What One Helical Patch of Ribose 5-Phosphate Isomerase B Asks of an Antibody

The first thing to notice on this patch is a tyrosine. It sits on a helix whose other exposed residues are mostly charged or polar, so it offers a binder a rare aromatic surface. Around it are a lysine, a glutamine and acidic residues, with a leucine in a nearby loop. The target is ribose 5-phosphate isomerase B, an enzyme that interconverts ribose 5-phosphate and ribulose 5-phosphate. The binder is an antibody Fv, with a heavy chain (HC) and a light chain (LC).

Target sequence: MASKIIAIACDHGGFGLKSTLVEELKKQGFDILDLGCNTTDSVDYPDYAYKLAQAIKDGQAERGIVVCGSGIGISIAVNRFPEVRCALIHDALGARMCREHNDANVIAFGDRMIGVATALDAMNVFLNTEFEGGRHARRVEKLSNPPV
Starting design, HC then LC: VH: EVQLQESGPSLVKPSQTLSLTCSVTGDSITLRHWSWIRKFPGNKLEYMGYIRKKGDTVYHPSLKSRISITRDTSKNQHYLQLSSVTTEDTATYYCANSFKGYWGEGTLVTVSA VL: DIVLTQSPATLSVTPGDSVSLSCRASQSIGLFLHWYQQKSHESPRLLIKYADVRDSGIPSRFSGSGSGTDFTLSINSVETEDFGMYFCQQSSNDSRTFGGGTKLEIK

In silico complex, binder last:
Amino acid sequence: MASKIIAIACDHGGFGLKSTLVEELKKQGFDILDLGCNTTDSVDYPDYAYKLAQAIKDGQAERGIVVCGSGIGISIAVNRFPEVRCALIHDALGARMCREHNDANVIAFGDRMIGVATALDAMNVFLNTEFEGGRHARRVEKLSNPPV
Amino acid sequence: EVQLQESGPSLVKPSQTLSLTCSVTGDSITLRHWSWIRKFPGNKLEYMGYIRKKGDTVYHPSLKSRISITRDTSKNQHYLQLSSVTTEDTATYYCANSFKGYWGEGTLVTVSA
Amino acid sequence: DIVLTQSPATLSVTPGDSVSLSCRASQSIGLFLHWYQQKSHESPRLLIKYADVRDSGIPSRFSGSGSGTDFTLSINSVETEDFGMYFCQQSSNDSRTFGGGTKLEIK
């Protein structure tokens, strides 16, 4: 089924939340591909987004989590890769919906926007919710094949 | 656990096609990307190309007129073909899985008349 | 195409020394730089991926740093099993180019 390897990345603004999520994933027995950053010094979020997106593209991980201050920029950056379907989510309902309907393989959090308990709840829902398929599969296929 | 084994001829004549097999055990080839890398005399490494889990291929630009990477999912094997070889293609050939860093043991192929 | 230049070509050290190996790219490759070790008569082993991420099971004495065009592999307190060849590799484009390698040998 889904791999036990989770890719995770952040910029400096998401470092605190990323660290908490990594601890929880380890407790749950996941292998973590921690792509950084691992500093509070200023870094450019696209660099870390692209690291994670390439890890998905290369098959290093099947699922990922990205964090920045708001979650917005890092979610935009990873979605530049067609192999990634990243949902910026704010609660467990968003996590469930992005999995059930959108087959999201990456979620984004904003460290300034989401409380830790809510992020942990949403992460657990993301990891344990299956894609529904059916009518949603046609729409997901269109996401993977945009007009050029 | 995951094991990769290269097999094929150790000697190939110039202008022939080099054909190698990578046999994979412990993982399904449809779930990963699989690549071929070669090491020349003098310790130079060249990434030749890979086949993605979808079945599509990506090749090194300098090889793309001569290289073919294919697979047989029923045998859990993937294959390298390199046409029109010269003595400059003499190398140790490795198959690899980029995800976990799994590499085969490598097989030396000598191209000589 | 993207050229990776490794220096020095050979580095002779005594076990216990700390060393740094350099990899320089001909154009920016962001963080898409990986390090491999290859000992005599063995297959290459992935050490560091994406500039600074140790692969699973790699000892903490190995670390990577850098971005853009300049990258460093550091080995803190070299052990006898560390002697061999070290290669960098980029994954920024389809060539996935390797550097020419650095030989780490006993002094």
């Amino acid at each position: 089924m889904a791999s036990k390897i989770i890719a995770i990345a952040c910029d400096h603004g998401g470092f605190g939340l990323k660290s908490t999520l990594v601890e929880e994933l380890k407790k749950q027995g996941f292998d973590i591909l921690d792509l950084g950053c691992n500093t509070t010094d200023s870094v450019d979020y696209p660099d870390y987004a692209y690291k994670l997106a390439q890890a998905i593209k290369d098959g290093q991980a099947e699922r990922g989590i990205v964090v920045c201050g708001s979650g917005i920029g890092i979610s935009i950056a990873v979605n530049r890769f067609p192999e990634v379907r990243c949902a910026l989510i704010h609660d467990a309902l968003g996590a469930r919906m992005c999995r059930e309907h959108n087959d999201a393989n990456v979620i984004a959090f904003g460290d300034r926007m989401i409380g830790v308990a809510t992020a942990l709840d949403a992460m657990n829902v993301f990891l344990n919710t299956e894609f529904e398929g059916g009518r949603h599969a046609r729409r997901v296929e269109k996401l993977s094949n945009p007009p050029v | 656990e995951v094991q990769l084994q290269e097999s094929g001829p150790s000697l190939v004549k110039p202008s022939q096609t080099l054909s190698l097999t990578c046999s994979v055990t412990g993982d399904s080839i449809t779930l990963r990307h699989w690549s071929w890398i070669r090491k020349f005399p003098g310790n130079k490494l060249e990434y030749m190309g890979y086949i993605r889990k979808k079945g599509d291929t990506v090749y090194h630009p300098s090889l793309k007129s001569r290289i073919s990477i294919t697979r047989d999912t029923s045998k859990n094997q993937h294959y390298l073909q390199l046409s029109s070889v010269t003595t400059e293609d003499t190398a140790t050939y490795y198959c690899a899985n980029s995800f976990k860093g799994y590499w085969g043991e490598g097989t030396l192929v000598t191209v000589s008349a | 195409d993207i050229v990776l230049t490794q220096s020095p070509a050979t580095l002779s050290v005594t076990p216990g020394d700390s060393v740094s190996l350099s990899c320089r790219a001909s154009q920016s490759i962001g963080l898409f730089l990986h390090w491999y070790q290859q000992k005599s008569h063995e297959s290459p082993r992935l050490l560091i991926k994406y500039a600074d991420v140790r692969d699973s099971g790699i000892p903490s004495r190995f670390s990577g740093s850098g971005s853009g065009t300049d990258f460093t592999l550091s080995i803190n307190s070299v052990e006898t099993e560390d002697f061999g060849m070290y290669f960098c590799q980029q994954s920024s484009n389809d060539s996935r180019t390797f550097g020419g390698g650095t030989k780490l040998e006993i002094k």

Residues are numbered sequentially along each chain as shown. All the structures here are models, and whether each edit helped or hurt binding was computed, never tested at the bench.

That tyrosine is target Tyr50. In the starting model, LC Phe32 covered it and also touched target Gln54. LC Tyr50 lay across target Lys51, Gln54 and Ala55 and hydrogen-bonded to target Asp58. Charge pairs surrounded this core: LC Asp52 with target Lys51, LC Arg96 with target Asp58, and HC Arg52 with target Glu83. HC His33 hydrogen-bonded to the backbone of target Lys57, and HC Phe99 rested against target Ile5 and Gln60. Each step below edited the best design so far, which I'll call the template.

Step one was LC V53I, in CDR-L2. Computed binding went down sharply, and the template stayed as it was. Val53 had sat against target Leu35, a match of two nonpolar side chains. Isoleucine is nonpolar too, only slightly larger, so perhaps there was little room to spare. The variant's own interface could not be modelled reliably, so its new contacts are unknown.

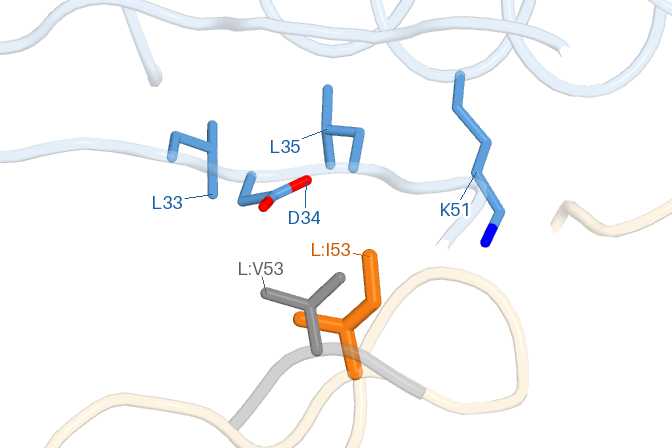
Close-up of LC V53I, with the old side chain in gray, the new one in orange and target residues Leu33, Asp34, Leu35 and Lys51 in blue. Each close-up shows one of several predicted models, with close polar atoms joined by dashes; the text goes by what most predictions agree on, which may be fewer bonds.

Step two was HC R52F, in CDR-H2. It was predicted to diminish binding, and the template was kept. Arg52 had formed a salt bridge with target Glu83. Phenylalanine carries no charge, so losing that pairing is a plausible reason, though the model gave no dependable view of where the new ring went.

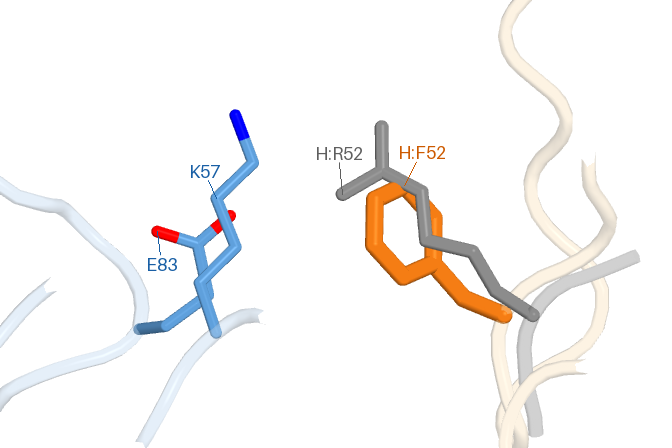
Close-up of HC R52F near target residues Lys57 and Glu83.

Step three combined HC F99H in CDR-H3, LC D52Q in CDR-L2 and LC R96K in CDR-L3. Together they were predicted to destabilize the complex badly, so the template did not change. Phe99 had touched target Ile5 and Gln60, Asp52 had paired with target Lys51, and Arg96 had paired with target Asp58. The first two edits removed a nonpolar ring and a negative charge, while lysine kept arginine's positive charge. The three were never separated, and no trustworthy pose emerged, so the blame can't be assigned.

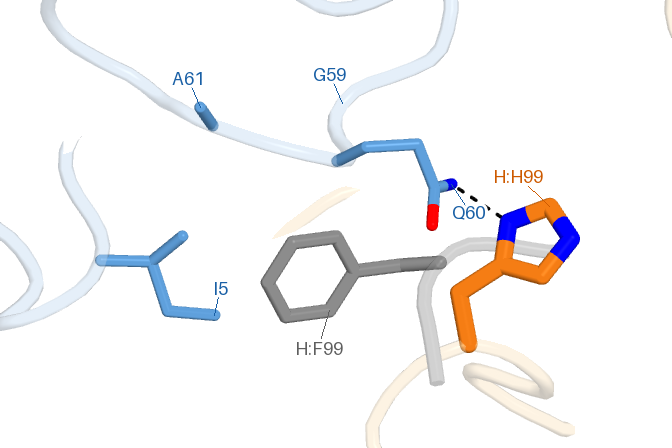
Close-up of HC F99H near target residues Ile5, Gly59, Gln60 and Ala61.

Step four was LC F32N, in CDR-L1. Predicted affinity fell, and the template held. Phe32 had been the residue covering target Tyr50, with a further contact to Gln54. Asparagine is small and polar and has no ring to set against the tyrosine, which probably explains the loss. Its own contacts could not be placed with confidence.

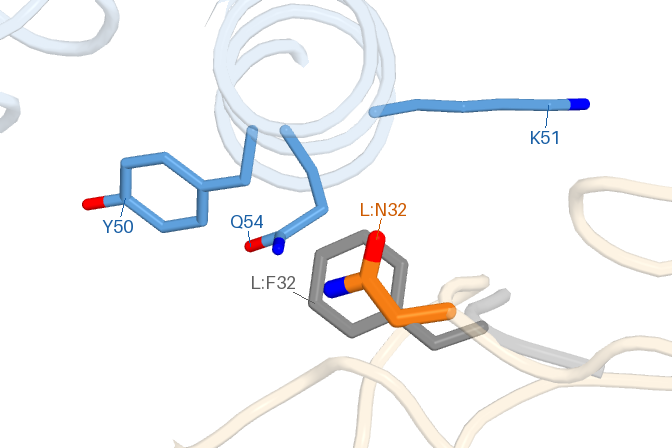
Close-up of LC F32N near target residues Tyr50, Lys51 and Gln54.

Step five was LC Y50H, in CDR-L2. It underperformed in silico by a wide margin, leaving the template in place. LC Tyr50 had been doing two jobs, lying against target Lys51, Gln54 and Ala55 while hydrogen-bonding to target Asp58. Histidine keeps a ring but is smaller and lacks tyrosine's hydroxyl, so it may have done neither job as well. The variant's pose was too uncertain to check.

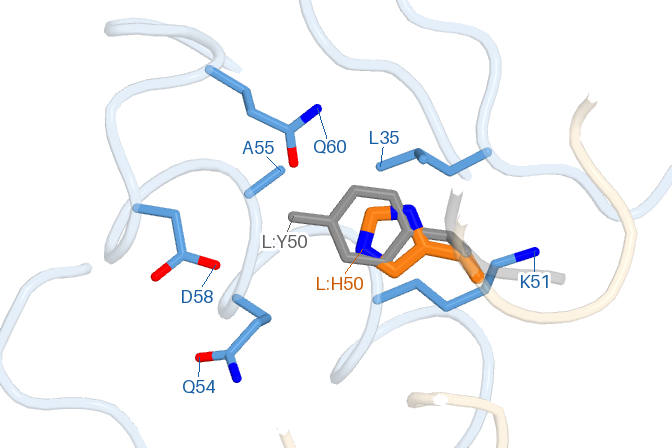
Close-up of LC Y50H near target residues Leu35, Lys51, Gln54, Ala55, Asp58 and Gln60.

Step six put three light-chain edits together: F32S, Y50E and V53I. Computed binding dropped heavily, and the template was retained. The edits took both aromatic rings away from the stretch between target Tyr50 and Ala55, and glutamate also brought a negative charge to a position that had bonded to target Asp58. Like charges repel, so that is a reasonable suspicion, but the set was only tried as a whole and its contacts remained unresolved.

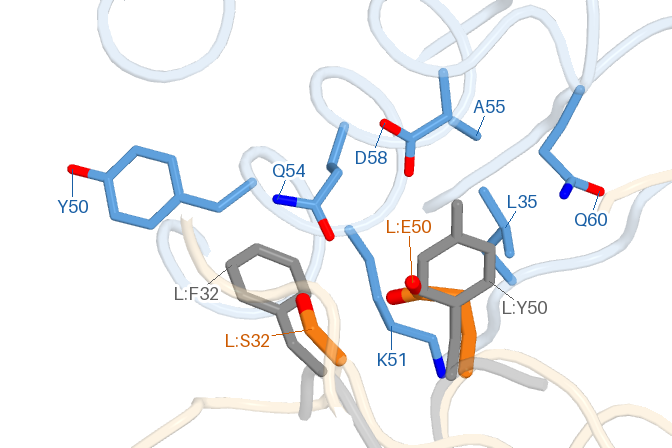
Close-up of LC Y50E and F32S, laid onto the earlier design's pose, near target residues Leu35, Tyr50, Lys51, Gln54, Ala55, Asp58 and Gln60.

Step seven was LC R96P, in CDR-L3. Predicted affinity fell a long way, and the template carried on unchanged. Arg96 had formed the salt bridge with target Asp58. Proline is uncharged and can't replace it, which likely accounts for at least part of the drop. Nothing firm can be said about the proline's own surroundings.

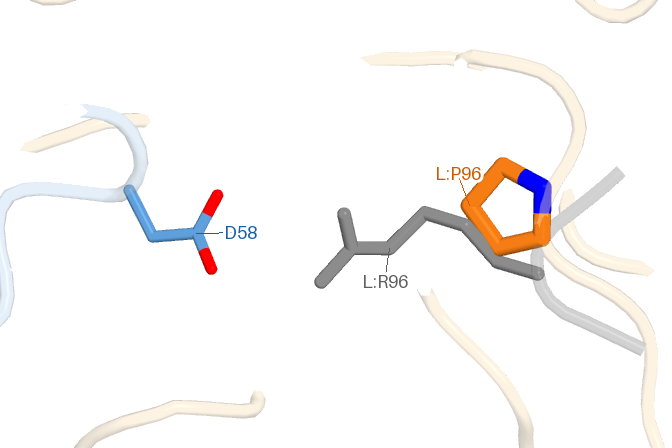
Close-up of LC R96P near target residue Asp58.

Step eight joined HC F99Y and HC K100L, both in CDR-H3, with LC F32Y in CDR-L1. The set was predicted to diminish binding greatly, and the template stayed. Both tyrosines kept an aromatic ring and added a hydroxyl, at positions that had touched target Ile5 and Gln60 on one side and Tyr50 and Gln54 on the other. HC Lys100 had made no steady contact with the target. With no reliable model of the variant and no single edits to compare, the cause stays open.

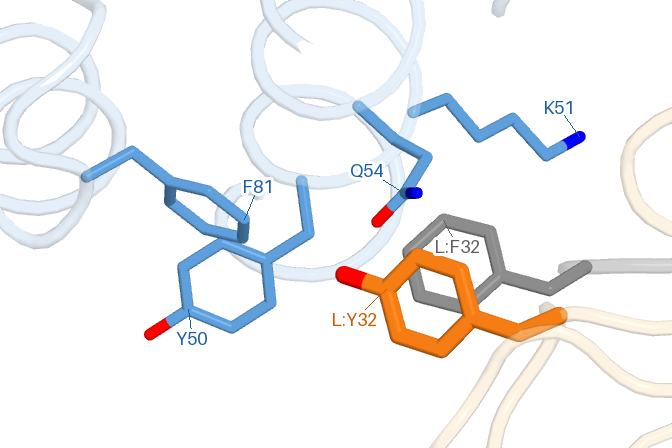
Close-up of LC F32Y near target residues Tyr50, Lys51, Gln54 and Phe81.

Step nine brought together HC R52D, LC F32V and LC Y50W. The trio underperformed in silico, and the template survived again. Aspartate put a negative charge where arginine had paired with target Glu83. Valine offered target Tyr50 a nonpolar side chain without a ring, and tryptophan kept an aromatic surface but not tyrosine's hydroxyl. Any of these could have cost something, but the model settled on no clear arrangement and the edits weren't tested apart.

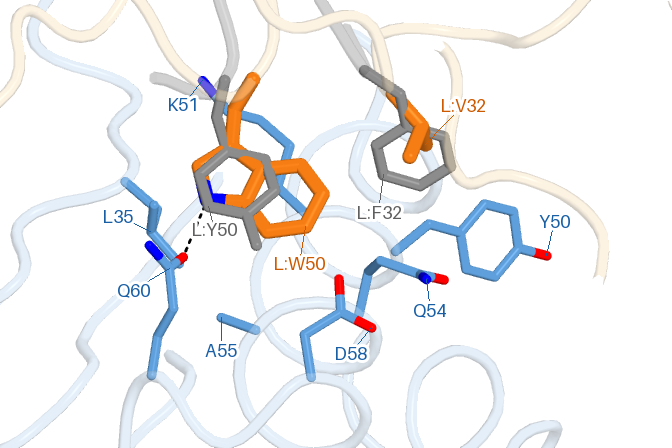
Close-up of LC Y50W and F32V near target residues Leu35, Tyr50, Lys51, Gln54, Ala55, Asp58 and Gln60.

Step ten was LC G30Y, in CDR-L1. It was predicted to boost binding by a large margin, and it became the new template. Gly30 had no side chain and no steady contact with the target. Tyr30 hydrogen-bonded to target Asp47 and rested against both Asp47 and Tyr50, so the likely gain was a second aromatic residue beside the target's tyrosine. There was a price: HC Arg52 no longer paired with target Glu83, and LC Lys49 lost its hydrogen bond to target Gln60.

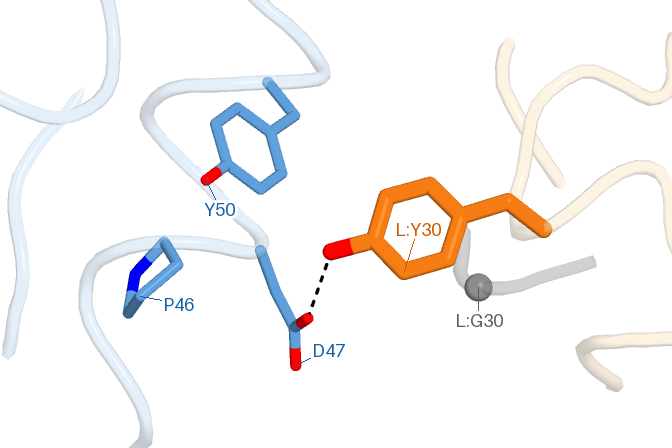
Close-up of LC G30Y near target residues Pro46, Asp47 and Tyr50.

Step eleven was HC F99E, in CDR-H3. Computed binding went down, and the G30Y template was kept. Phe99 had still been touching target Ile5 and Gln60. Glu99 stayed near Gln60, with a hydrogen bond from its backbone, but lost Ile5, as might be expected when a charged side chain replaces a nonpolar one. The Arg52 and Lys49 contacts came back, yet LC Tyr30 lost its contacts with target Asp47 and Tyr50.

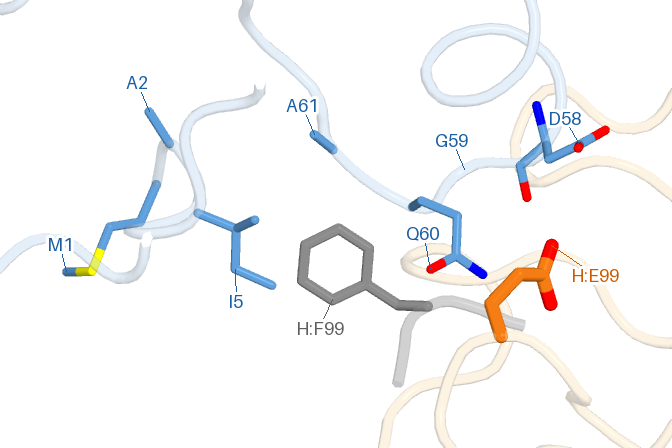
Close-up of HC F99E near target residues Met1, Ala2, Ile5, Asp58, Gly59, Gln60 and Ala61.

Step twelve returned to LC V53I, now on the G30Y template. It was predicted to diminish binding, and the template stood. This time the pose was clear, and Ile53 still touched target Leu35 just as valine had. The listed contacts therefore don't explain the drop; a slightly tight fit around the larger side chain is only a guess.

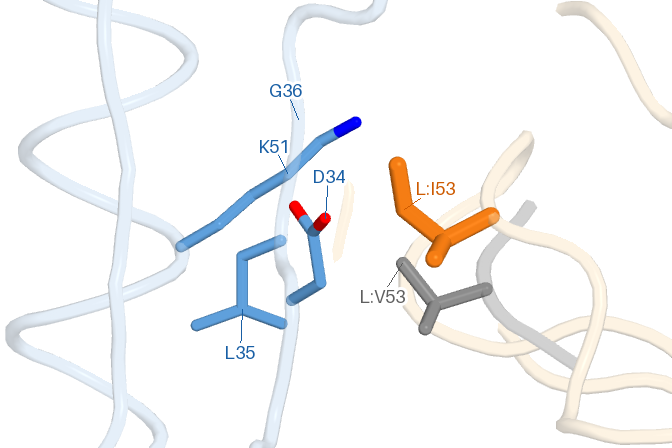
Close-up of LC V53I on the later template, near target residues Asp34, Leu35, Gly36 and Lys51.

Step thirteen combined HC S98T in CDR-H3, LC L31M in CDR-L1 and LC S91N in CDR-L3. Predicted affinity rose, and all three edits were carried forward. The contacts don't show why. Position 98 had no steady contact before or after. Met31 kept Leu31's contact with target Lys51 but not the one with Asp47. Asn91 preserved serine's pattern, a backbone hydrogen bond to target Gln54 and another hydrogen bond to Asp58. Elsewhere, LC Tyr30 let go of Asp47, and HC His33 lost its contact with target Gly59. No single edit can claim the gain.

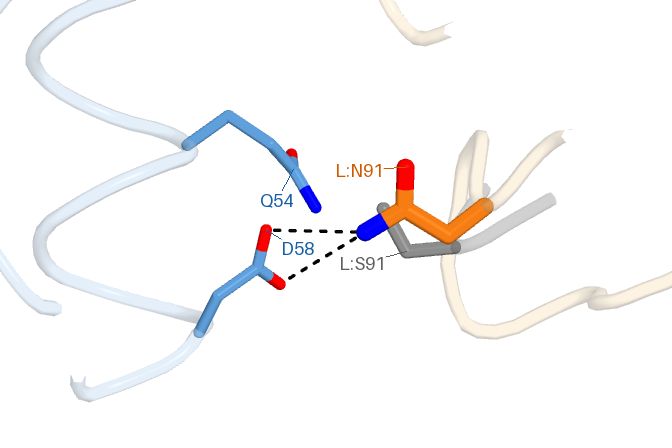
Close-up of LC S91N near target residues Gln54 and Asp58.

Step fourteen was HC K53Y, in CDR-H2. It was predicted to destabilize the complex severely, and the template was unchanged. Lys53 had only brushed target Glu62. Tyrosine gives up a positive charge near that acidic residue, but so light a contact seems too little to explain so large a fall, and the variant's pose was unclear.

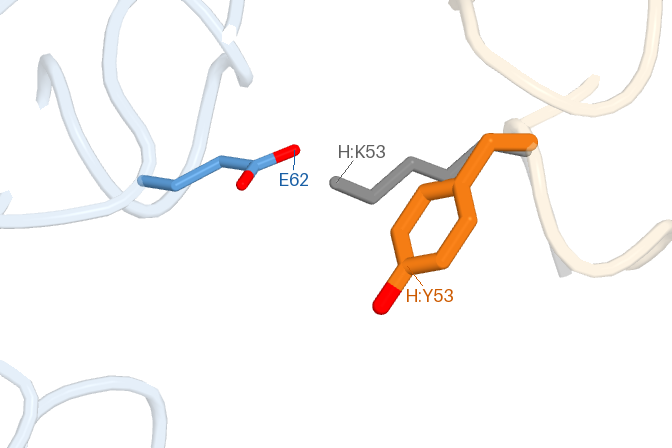
Close-up of HC K53Y, laid onto the earlier design's pose, near target residue Glu62.

Step fifteen was HC F99L, in CDR-H3. It outperformed the template in silico and replaced it. Phe99 had by then been resting against target Gln60 alone; Leu99 sat against Asp58 instead. Leucine is nonpolar but smaller than phenylalanine, so it may simply have fitted better. One contact traded for another doesn't settle the matter.

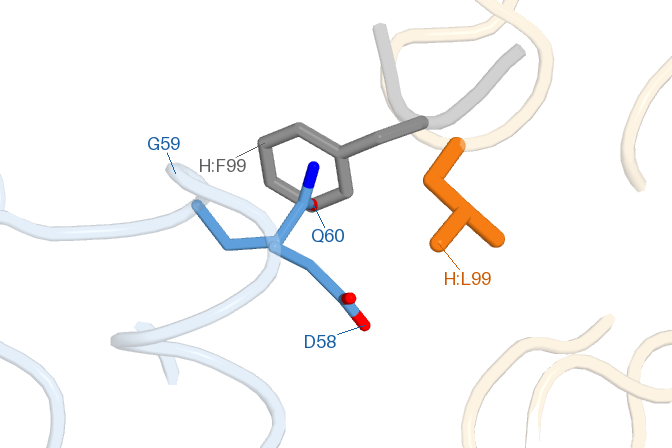
Close-up of HC F99L near target residues Asp58, Gly59 and Gln60.

That design was the best of the run, and it was predicted to bind far better than the starting one. It carries HC S98T and F99L, and LC G30Y, L31M and S91N.

Final design, HC then LC: VH: EVQLQESGPSLVKPSQTLSLTCSVTGDSITLRHWSWIRKFPGNKLEYMGYIRKKGDTVYHPSLKSRISITRDTSKNQHYLQLSSVTTEDTATYYCANTLKGYWGEGTLVTVSA VL: DIVLTQSPATLSVTPGDSVSLSCRASQSIYMFLHWYQQKSHESPRLLIKYADVRDSGIPSRFSGSGSGTDFTLSINSVETEDFGMYFCQQNSNDSRTFGGGTKLEIK

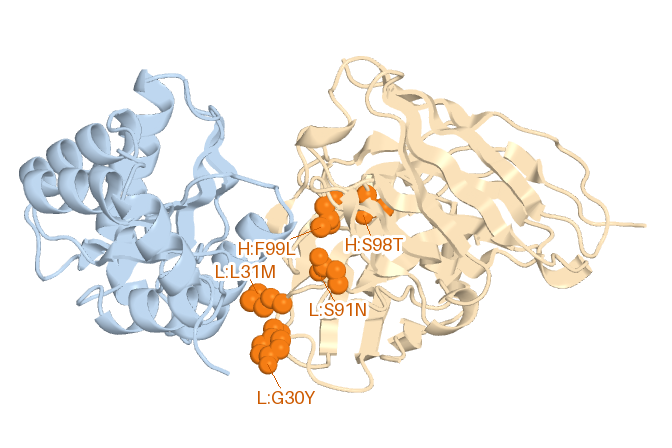
The whole final complex, with the target in pale blue, the binder in pale orange and the side chains that differ from the start shown as orange spheres.

So what does this target want from a binder? The predictions favor a light chain that does most of the work, built around aromatic side chains. Near target Tyr50, they favor phenylalanine at LC 32 and tyrosine at LC 30. Asparagine at 32 was predicted to be worse on its own; serine, valine and tyrosine there appeared only in losing combinations. LC 50 should stay tyrosine, which has both a ring and a hydroxyl to spread over the helix and reach target Asp58. Histidine failed there alone, while glutamate and tryptophan failed only in company.

LC 53 calls for a compact nonpolar side chain against target Leu35, and valine was preferred to isoleucine both times. Asn91 holds target Gln54 and Asp58 in the final model, though its benefit over serine was never isolated. Asp52 still pairs with target Lys51, and its one replacement, glutamine, came within a losing set.

Positive charge deserves care. Replacing LC Arg96 with proline, or HC Lys53 with tyrosine, was predicted to be very costly, and HC R52F was also unfavorable. Yet neither arginine has a listed contact in the final model, so their roles there are less certain. At HC 99, the predictions favor leucine over phenylalanine, and phenylalanine over glutamate. In short, they favor keeping the aromatic core, matching the target's charges, and avoiding extra bulk at LC 53 or an acidic side chain at HC 99.